The target was a bacterial addiction module antidote protein of the HigA family, the antitoxin of a toxin–antitoxin pair. Its sequence, possibly a single domain of the protein, was: MHIPANRPPTHPGKILKEEFLILMGITQQELANQLKMSYQRISEIVNEKRGISESTALRLAKFFDTSVEFWFNLQRACNLYYAQKKNLKY

The site was a mostly helical surface where hydrophobic side chains lay among acidic residues and exposed loop backbone. The starting binder was this nanobody: EVQLVESGGGLVQPGGSLRLSCAASDYIEGFVWVGWYRQAPGKGREFVAAITKKGRIRYADSVKGRFTISRDNSKNTVYLQMNSLRAEDTAVYYCAALRVGDGALRYWGQGTQVTVSS

Structure prediction before any mutation:
Amino acid sequence: MHIPANRPPTHPGKILKEEFLILMGITQQELANQLKMSYQRISEIVNEKRGISESTALRLAKFFDTSVEFWFNLQRACNLYYAQKKNLKY
Amino acid sequence: EVQLVESGGGLVQPGGSLRLSCAASDYIEGFVWVGWYRQAPGKGREFVAAITKKGRIRYADSVKGRFTISRDNSKNTVYLQMNSLRAEDTAVYYCAALRVGDGALRYWGQGTQVTVSS
């Protein structure tokens, strides 16, 4: 997994919106209904205001027939980028 | 290299039918979705129909009830059966597909012309 040094990685919500929802003609409301999640939570994810939790990643993988790791790795890249920017110690 | 090749376009009268094919150079089951898009002169590319890996199907409202998407995995081909064609269906039709692994890779075909005219 590669983390760009000077710009954030692509948020999983942008991938969900641009590579799945728009291209498959799926509305955010329809996705919310199918995943049994609130519209607000889906909207926050696709607008990059909320990350993808383990539960959400499992639901997306099942619905779109992807691996769970596809969604986890996208979210992990974002998490690592922002943790490094906050000078997080361990 | 994955290639998508559309075929089956042509000239047809209003009310007529055409069947488009999108042949993949690799296993069609390896794509999360395969879809059809169209672009009329002077307009943007619009969604027409898509089929997912597990066979779930979506249509644009403008084609619902007239077009049918299907998949034949043994031929690595996705089809678009277009019935009750209208002048406004005139466009270049493109096949596209998404593959995921470490990242997301989207593939496009070259397009096939559909012309609906009397």
């Amino acid at each position: 997994m590669h983390i760009p040094a000077n710009r954030p990685p692509t948020h999983p919500g942008k991938i969900l919106k641009e590579e799945f929802l728009i291209l498959m003609g799926i509305t955010q409301q329809e996705l919310a209904n199918q995943l049994k999640m609130s519209y607000q939570r889906i909207s926050e994810i696709v607008n990059e205001k909320r990350g993808i939790s383990e539960s959400t990643a499992l639901r997306l993988a099942k619905f779109f027939d992807t691996s769970v790791e596809f969604w986890f790795n996208l979210q992990r890249a974002c998490n690592l980028y922002y943790a490094q920017k906050k000078n997080l110690k361990y | 290299e994955v290639q998508l090749v559309e075929s089956g376009g042509g000239l047809v009268q209003p009310g007529g039918s055409l069947r488009l094919s999108c042949a993949a150079s690799d296993y069609i089951e390896g794509f999360v979705w395969v879809g059809w898009y169209r672009q009329a002169p002077g307009k943007g590319r619009e969604f027409v129909a898509a089929i997912t890996k597990k066979g779930r199907i979506r249509y644009a409202d403008s084609v619902k009830g007239r077009f049918t998407i299907s998949r034949d995995n043994s031929k690595n081909t996705v089809y678009l059966q277009m019935n009750s064609l209208r002048a406004e269906d005139t466009a270049v039709y493109y096949c596209a597909a998404l593959r995921v692994g470490d990242g997301a890779l989207r593939y496009w075909g070259q397009g096939t012309q559909v012309t609906v005219s009397s």

Numbering runs sequentially along each chain, without an antibody scheme. All structures and outcomes here were computed, not measured.

At the start, the binder's W33 in CDR1 and framework residues Y37 and F47 covered target L23, M24 and G25. CDR2 reached target I26, E30, F63 and D65, while CDR3 lay against target E19, F20 and F70. A script chose the swaps, and each variant was built on and compared with the best design so far, called the reference.

G101E put an acid in CDR3, where the glycine only grazed target F70. Computed binding was about the same, and the starting design remained the reference. The glutamate found no steady partner, which probably explained its lack of effect.

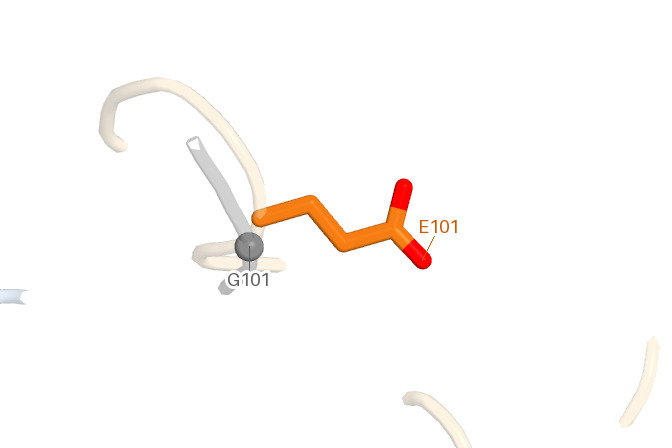
G101E is shown with no target residue near enough to draw, in the close-up colours of gray for the old side chain, orange for the new and blue for the target. The close-ups each come from a single predicted structure, whose polar contacts are dashed; the text goes by what most predictions agree on, which may be fewer bonds.

V32A shortened a CDR1 residue that rested on target T66. Predicted affinity hardly moved, and the swap was not kept. Alanine only brushed target F64 and T66, and binder F47 lost its contact with target G25, losses this design apparently tolerated.

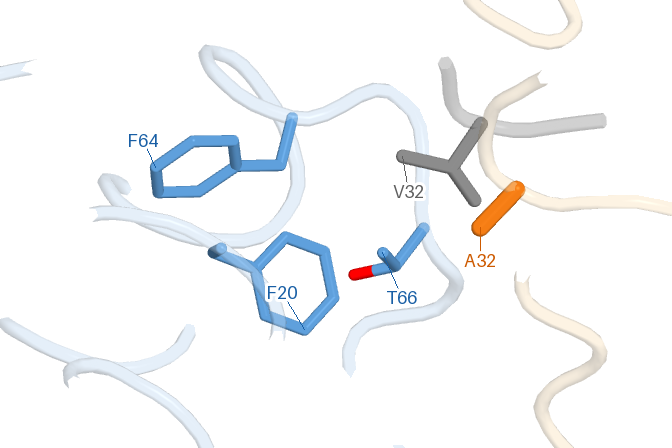
V32A is shown with target F20, F64 and T66.

L98R replaced a CDR3 leucine lying against target E19 and F20. The swap was predicted to weaken binding and was dropped. The binder could not be placed reliably, so no new contacts could be read. Although arginine can pair with glutamate, a compact hydrophobic group beside target F20 may have mattered more.

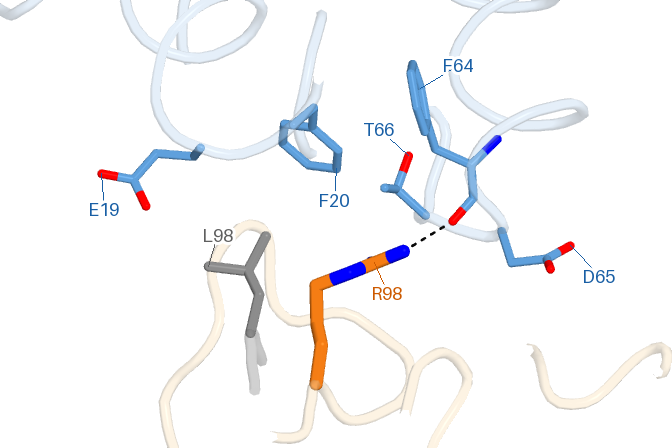
L98R is shown with target E19, F20, F64, D65 and T66.

R56K exchanged one base for another in CDR2, where arginine leaned on target F63 and hydrogen-bonded to its backbone. Computed binding stayed level, leaving the reference in place. Lysine kept the hydrogen bond and traded the packing for a salt bridge with target D65, seemingly an even exchange.

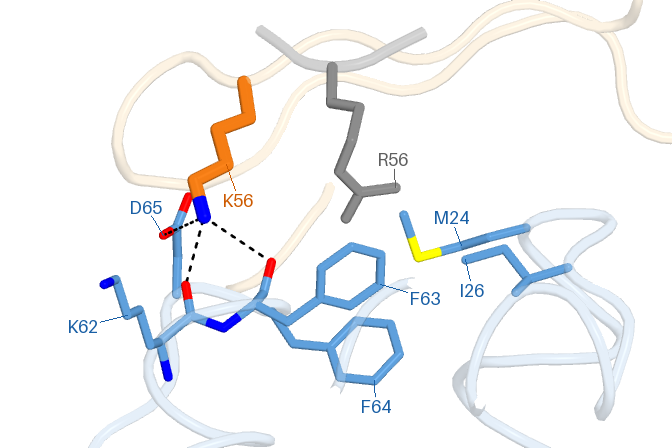
R56K is shown with nearby target residues, including F63 and D65.

W33F reduced the CDR1 ring that covered target L23 and M24 and hydrogen-bonded to the backbone of target E19. The swap was expected neither to help nor to hurt, and tryptophan stayed. Phenylalanine, lacking the ring NH, lost the bond but preserved the packing, while binder A104 gained contact with target E19. Hydrophobic cover thus looked like this position's main job.

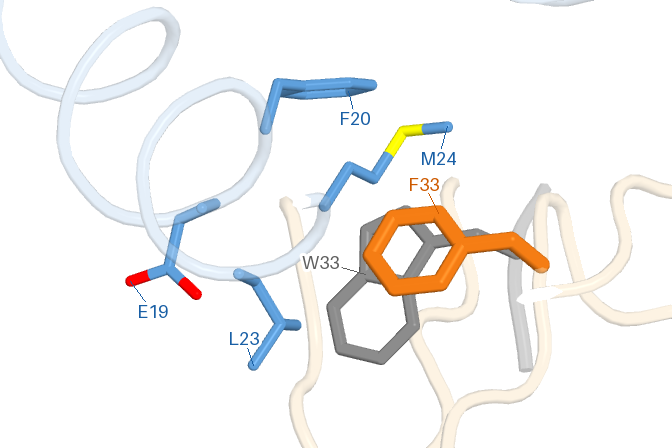
W33F is shown with target E19, F20, L23 and M24.

V100R changed the CDR3 valine that sat against target F70. Predicted affinity was lower, and the variant was set aside. No trustworthy pose emerged, but a long, charged side chain was plausibly a poor substitute for a small one on that aromatic surface.

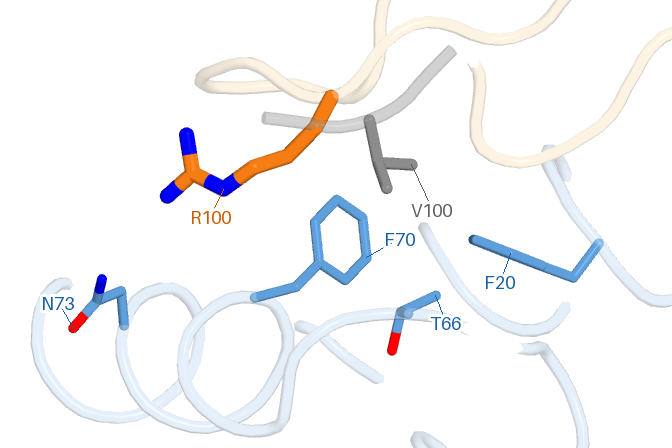
V100R is shown with target F20, T66, F70 and N73.

G103L added bulk at a CDR3 glycine in faint contact with target F70. Computed binding was essentially unchanged, as was the reference. Leucine also just skimmed that ring, so its added surface seemed to go unused.

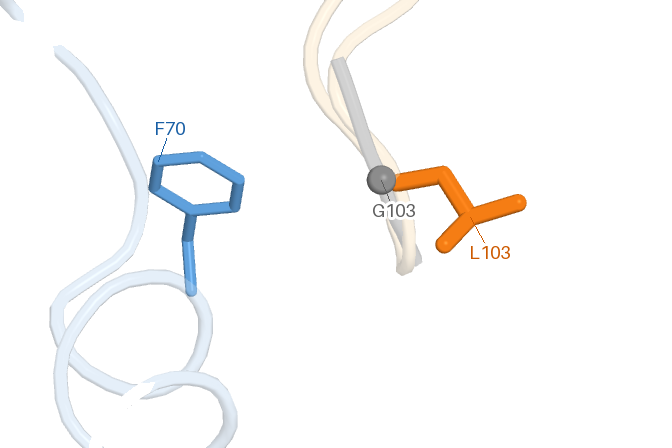
G103L is shown with target F70.

A50G, R56S and R58L came together in CDR2. A50 had no steady contact, R56 held target F63, and R58 bonded to the backbone of target G25, lay along I26 and formed a salt bridge with E30. Computed binding went down, and none was kept. Glycine and serine made no lasting contacts, and leucine scarcely reached target I26. Binder V32 left target T66 and binder W33 lost its hydrogen bond, although binder A104 met target E19. Removing both arginines was the likely cost, but the swaps were not separated.

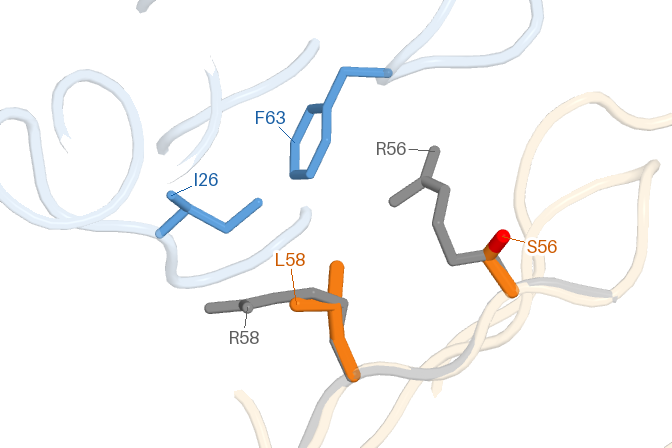
R58L and R56S are shown with target I26 and F63, with the old binder laid onto the new pose.

K53R altered a CDR2 lysine that rested against target D65. It was predicted to strengthen binding, and this variant became the reference. Arginine formed both a salt bridge with target D65 and a hydrogen bond to its backbone. Its broad guanidinium group offers more hydrogen-bond donors than lysine's amine, and the new bonds apparently outweighed a lost contact between binder V32 and target T66.

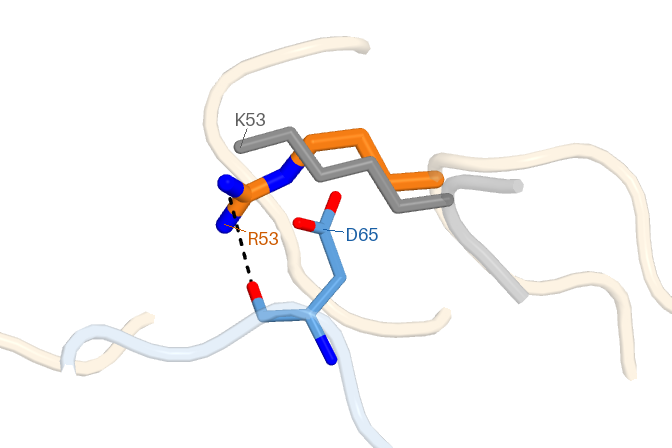
K53R is shown with target D65.

R58H in CDR2 was combined with V100L and A104I in CDR3. In the new reference, R58 bonded to the backbone of target M24 and G25, besides engaging I26 and E30. V100 touched target T66 and F70, and A104 touched target F70. The set was expected to hurt and was discarded. Leucine retained valine's contacts and isoleucine reached target I15, E19 and F70, but histidine kept only target I26, and binder F47 left target L23. The extra packing probably could not repay the lost salt bridge and backbone bonds.

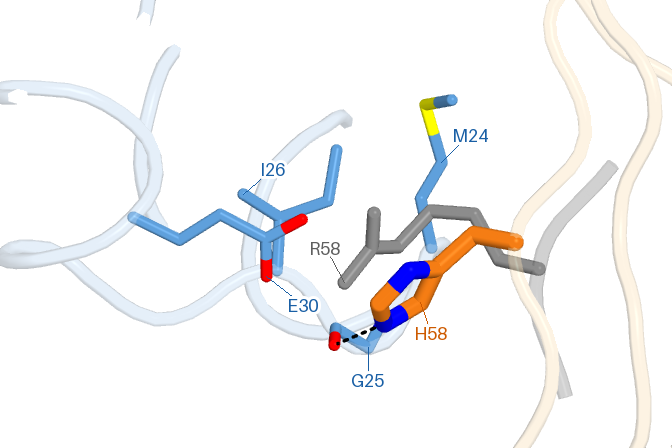
R58H is shown with target M24, G25, I26 and E30.

R56Y, R58K and L98H also spanned both loops. R56 had rested on target F63, R58 had held target M24, G25, I26 and E30, and L98 had covered target E19 and F20. Predicted affinity was lower, so the reference stood. Tyrosine spread over target I26, Q34 and F63, and binder T52 met target M24. Lysine kept target G25 and E30 but lost M24 and I26, while histidine lost target F20. Either the lysine or the histidine could have been responsible, and the tyrosine's own effect could not be read.

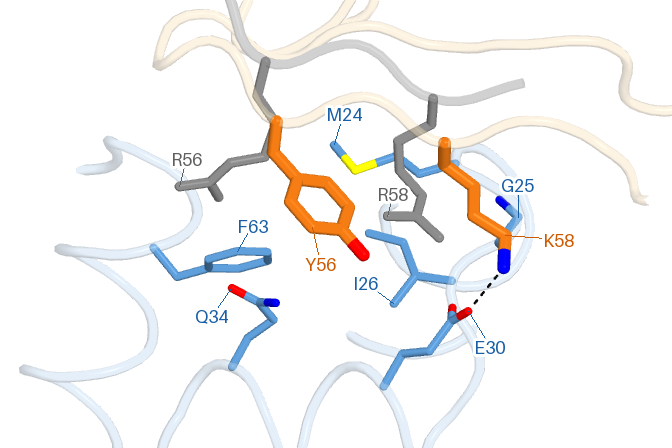
R58K and R56Y are shown with target M24, G25, I26, E30, Q34 and F63.

A104E placed an acid at the CDR3 alanine touching target F70. Computed binding went down sharply, and alanine was retained. Glutamate made no steady contact, binder F47 came off target L23 and G25, and binder V32 replaced V100 on target T66. A charge between target F70 and the acidic E19 may have been unfavorable enough to shift the whole binder.

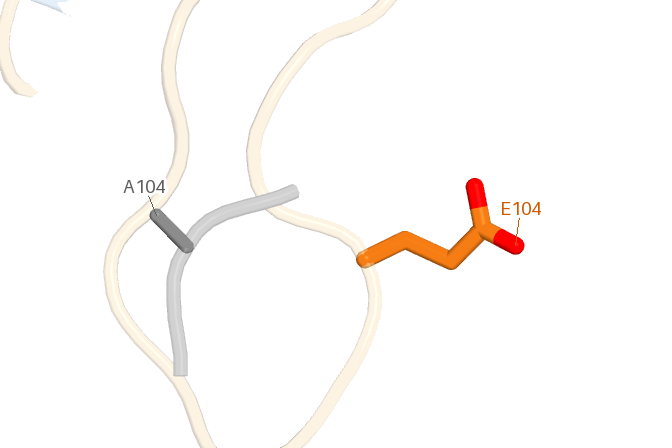
A104E is shown with the old binder laid onto the new pose and no target residue near enough to draw.

L98E returned to the CDR3 leucine on target E19 and F20. The swap was predicted to diminish binding greatly and was rejected. Glutamate sat against the like charge of target E19 and no longer reached F20. Binder V32 also lost target F20, and binder F47 lost target L23. Repulsion probably contributed, but since arginine had also hurt in the predictions, the shared problem seemed to be the loss of leucine's nonpolar packing.

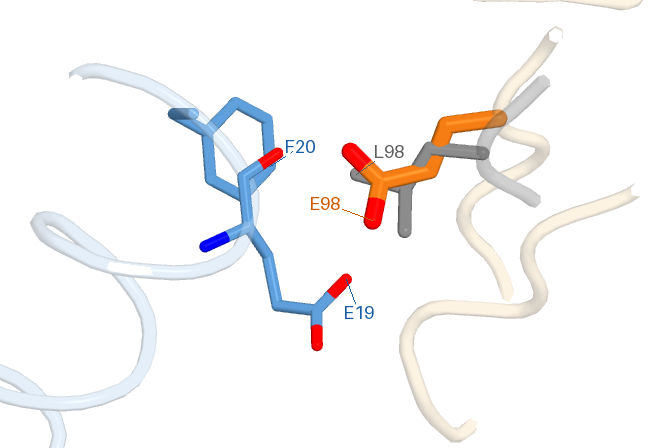
L98E is shown with target E19 and F20.

V32Y, K54L and R106Y changed one residue in each CDR. In this reference V32 touched target F20, K54 formed a salt bridge with target D65, and R106 paired with target E19 while lying on L23. Predicted affinity was far lower, and all three were dropped. The model settled on no dependable pose. Crowding by tyrosine at position 32 or removal of the salt bridges might have been responsible, but no contacts were available to decide.

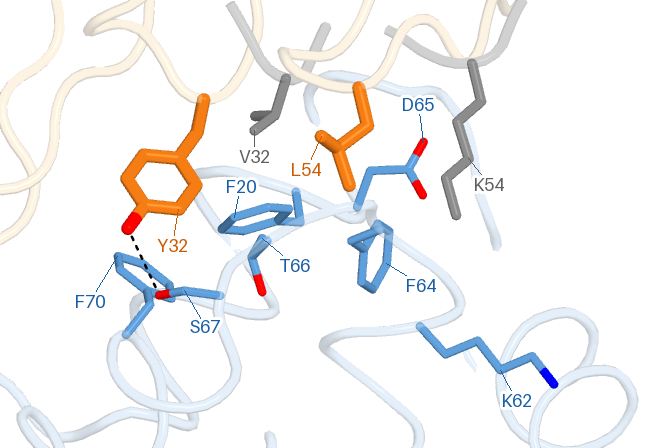
V32Y and K54L are shown with nearby target residues, including F20, K62, D65 and T66.

V100T, L105E and R106E all fell in CDR3. V100 had contacted target T66 and F70, L105 had no steady partner, and R106 had its salt bridge to target E19 and contact with L23. Together they were predicted to boost binding, and they joined K53R in the reference. Threonine, close to valine in shape, stayed on target F70, and binder E105 made no lasting contact. Binder E106 lay against target L23 and E19 despite the like charge. Binder A104 moved from target F70 to E19, binder V32 regained target T66, and binder F47 left target L23. These contacts did not explain the gain, and no single swap could be credited.

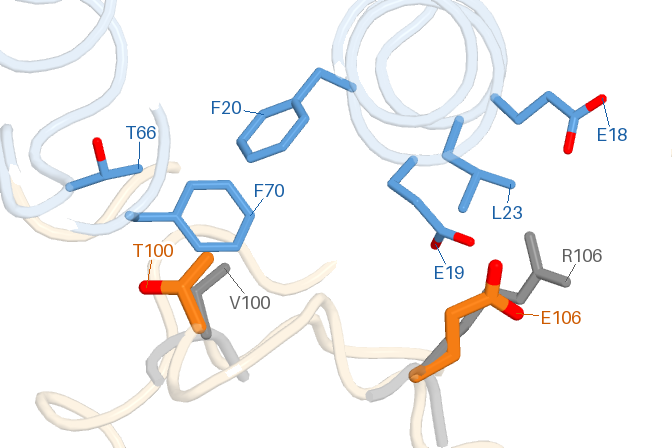
R106E and V100T are shown with target E18, E19, F20, L23, T66 and F70.

R53H replaced the CDR2 arginine, which here hydrogen-bonded to the backbone of target D65. Computed binding went down, so arginine stayed. Histidine touched the same residue without bonding to it, much as the original lysine had. This suggested that arginine's advantage lay in its polar bonding.

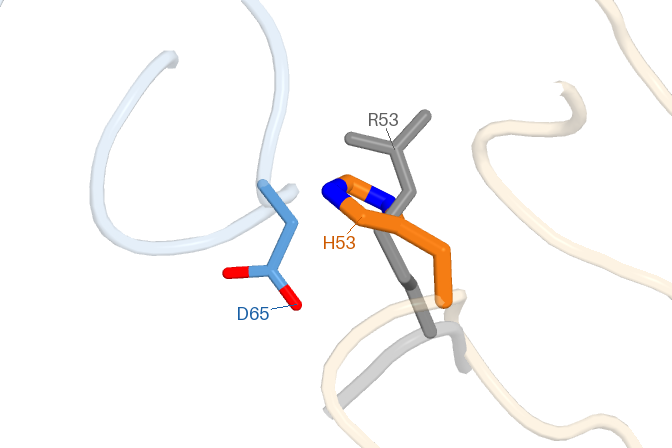
R53H is shown with target D65.

V32A was tried again on the current reference, where the CDR1 valine rested on target T66. This time the swap was expected to hurt, and it was not kept. Alanine made the same glancing contacts with target F64 and T66 as before, so these did not account for the different outcome. The value of the valine apparently depended on the rest of the binder.

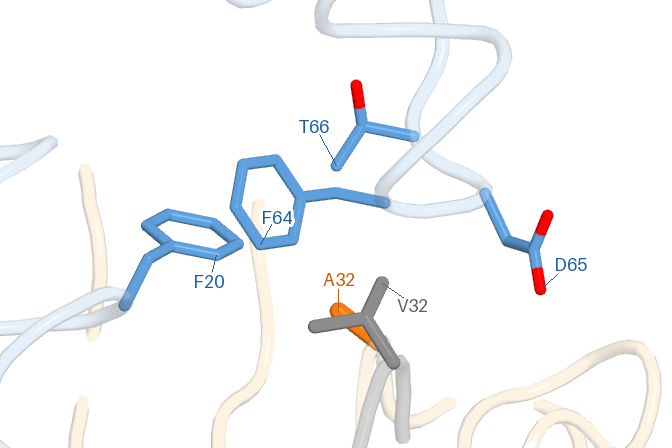
V32A is shown with target F20, F64, D65 and T66.

R56Y was made alone, replacing the CDR2 arginine that lay on target F63 and bonded to its backbone. Predicted affinity was higher, and the variant became the reference. Tyrosine settled against target I26, Q34 and F63 and hydrogen-bonded to E30. Binder A50 and T52 closed onto target M24. Binder R58 added packing against target E30 but lost its bond to M24, and binder V32 left target T66. A ring with a polar tip seemed well suited to this partly hydrophobic patch. The earlier variant containing R56Y may therefore have suffered from its other swaps, though its background also differed.

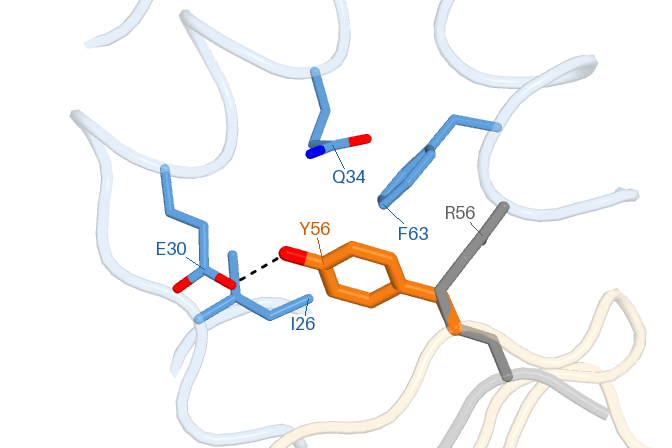
R56Y is shown with target I26, E30, Q34 and F63.

That variant was the best overall, carrying K53R, R56Y, V100T, L105E and R106E. Its computed binding was far stronger than that of the starting design, and its interface was predicted with confidence. Its sequence was: EVQLVESGGGLVQPGGSLRLSCAASDYIEGFVWVGWYRQAPGKGREFVAAITRKGYIRYADSVKGRFTISRDNSKNTVYLQMNSLRAEDTAVYYCAALRTGDGAEEYWGQGTQVTVSS

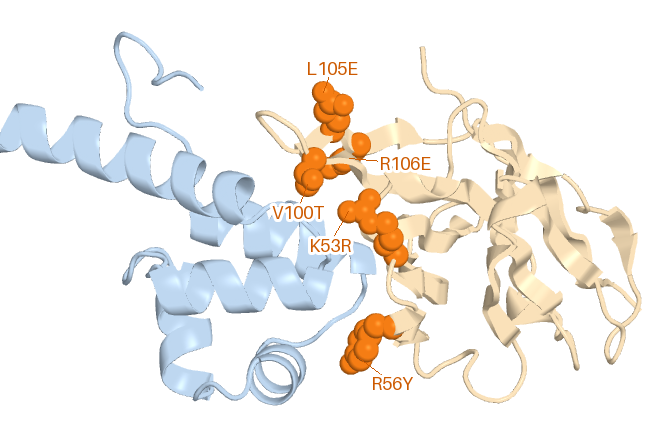
The whole final complex is shown with the target in pale blue, the binder in pale orange and the side chains that differ from the start as orange spheres.

The predictions favored a binder that covered the target's hydrophobic residues and bonded to the acids and backbone around them. Aromatic residues at binder positions 33, 37 and 47 covered target L23 to G25, with either tryptophan or phenylalanine serving at 33. In CDR2, the clearest preferences were arginine at 53 for target D65 and tyrosine at 56 for target I26, E30, Q34 and F63. Arginine at 58 also looked worth keeping for target G25 and E30, although it was only ever replaced alongside other swaps.

Near target F20 and F70, the predictions favored compact, uncharged side chains: leucine at binder position 98, valine at 32, valine or threonine at 100 and alanine at 104. A salt bridge from 106 to target E19 was dispensable, and the larger residues tried at 101 and 103 gained nothing. The changes to avoid were either charge at 98, arginine at 100 and glutamate at 104, all of which put a charge where the binder met the target's aromatic rings.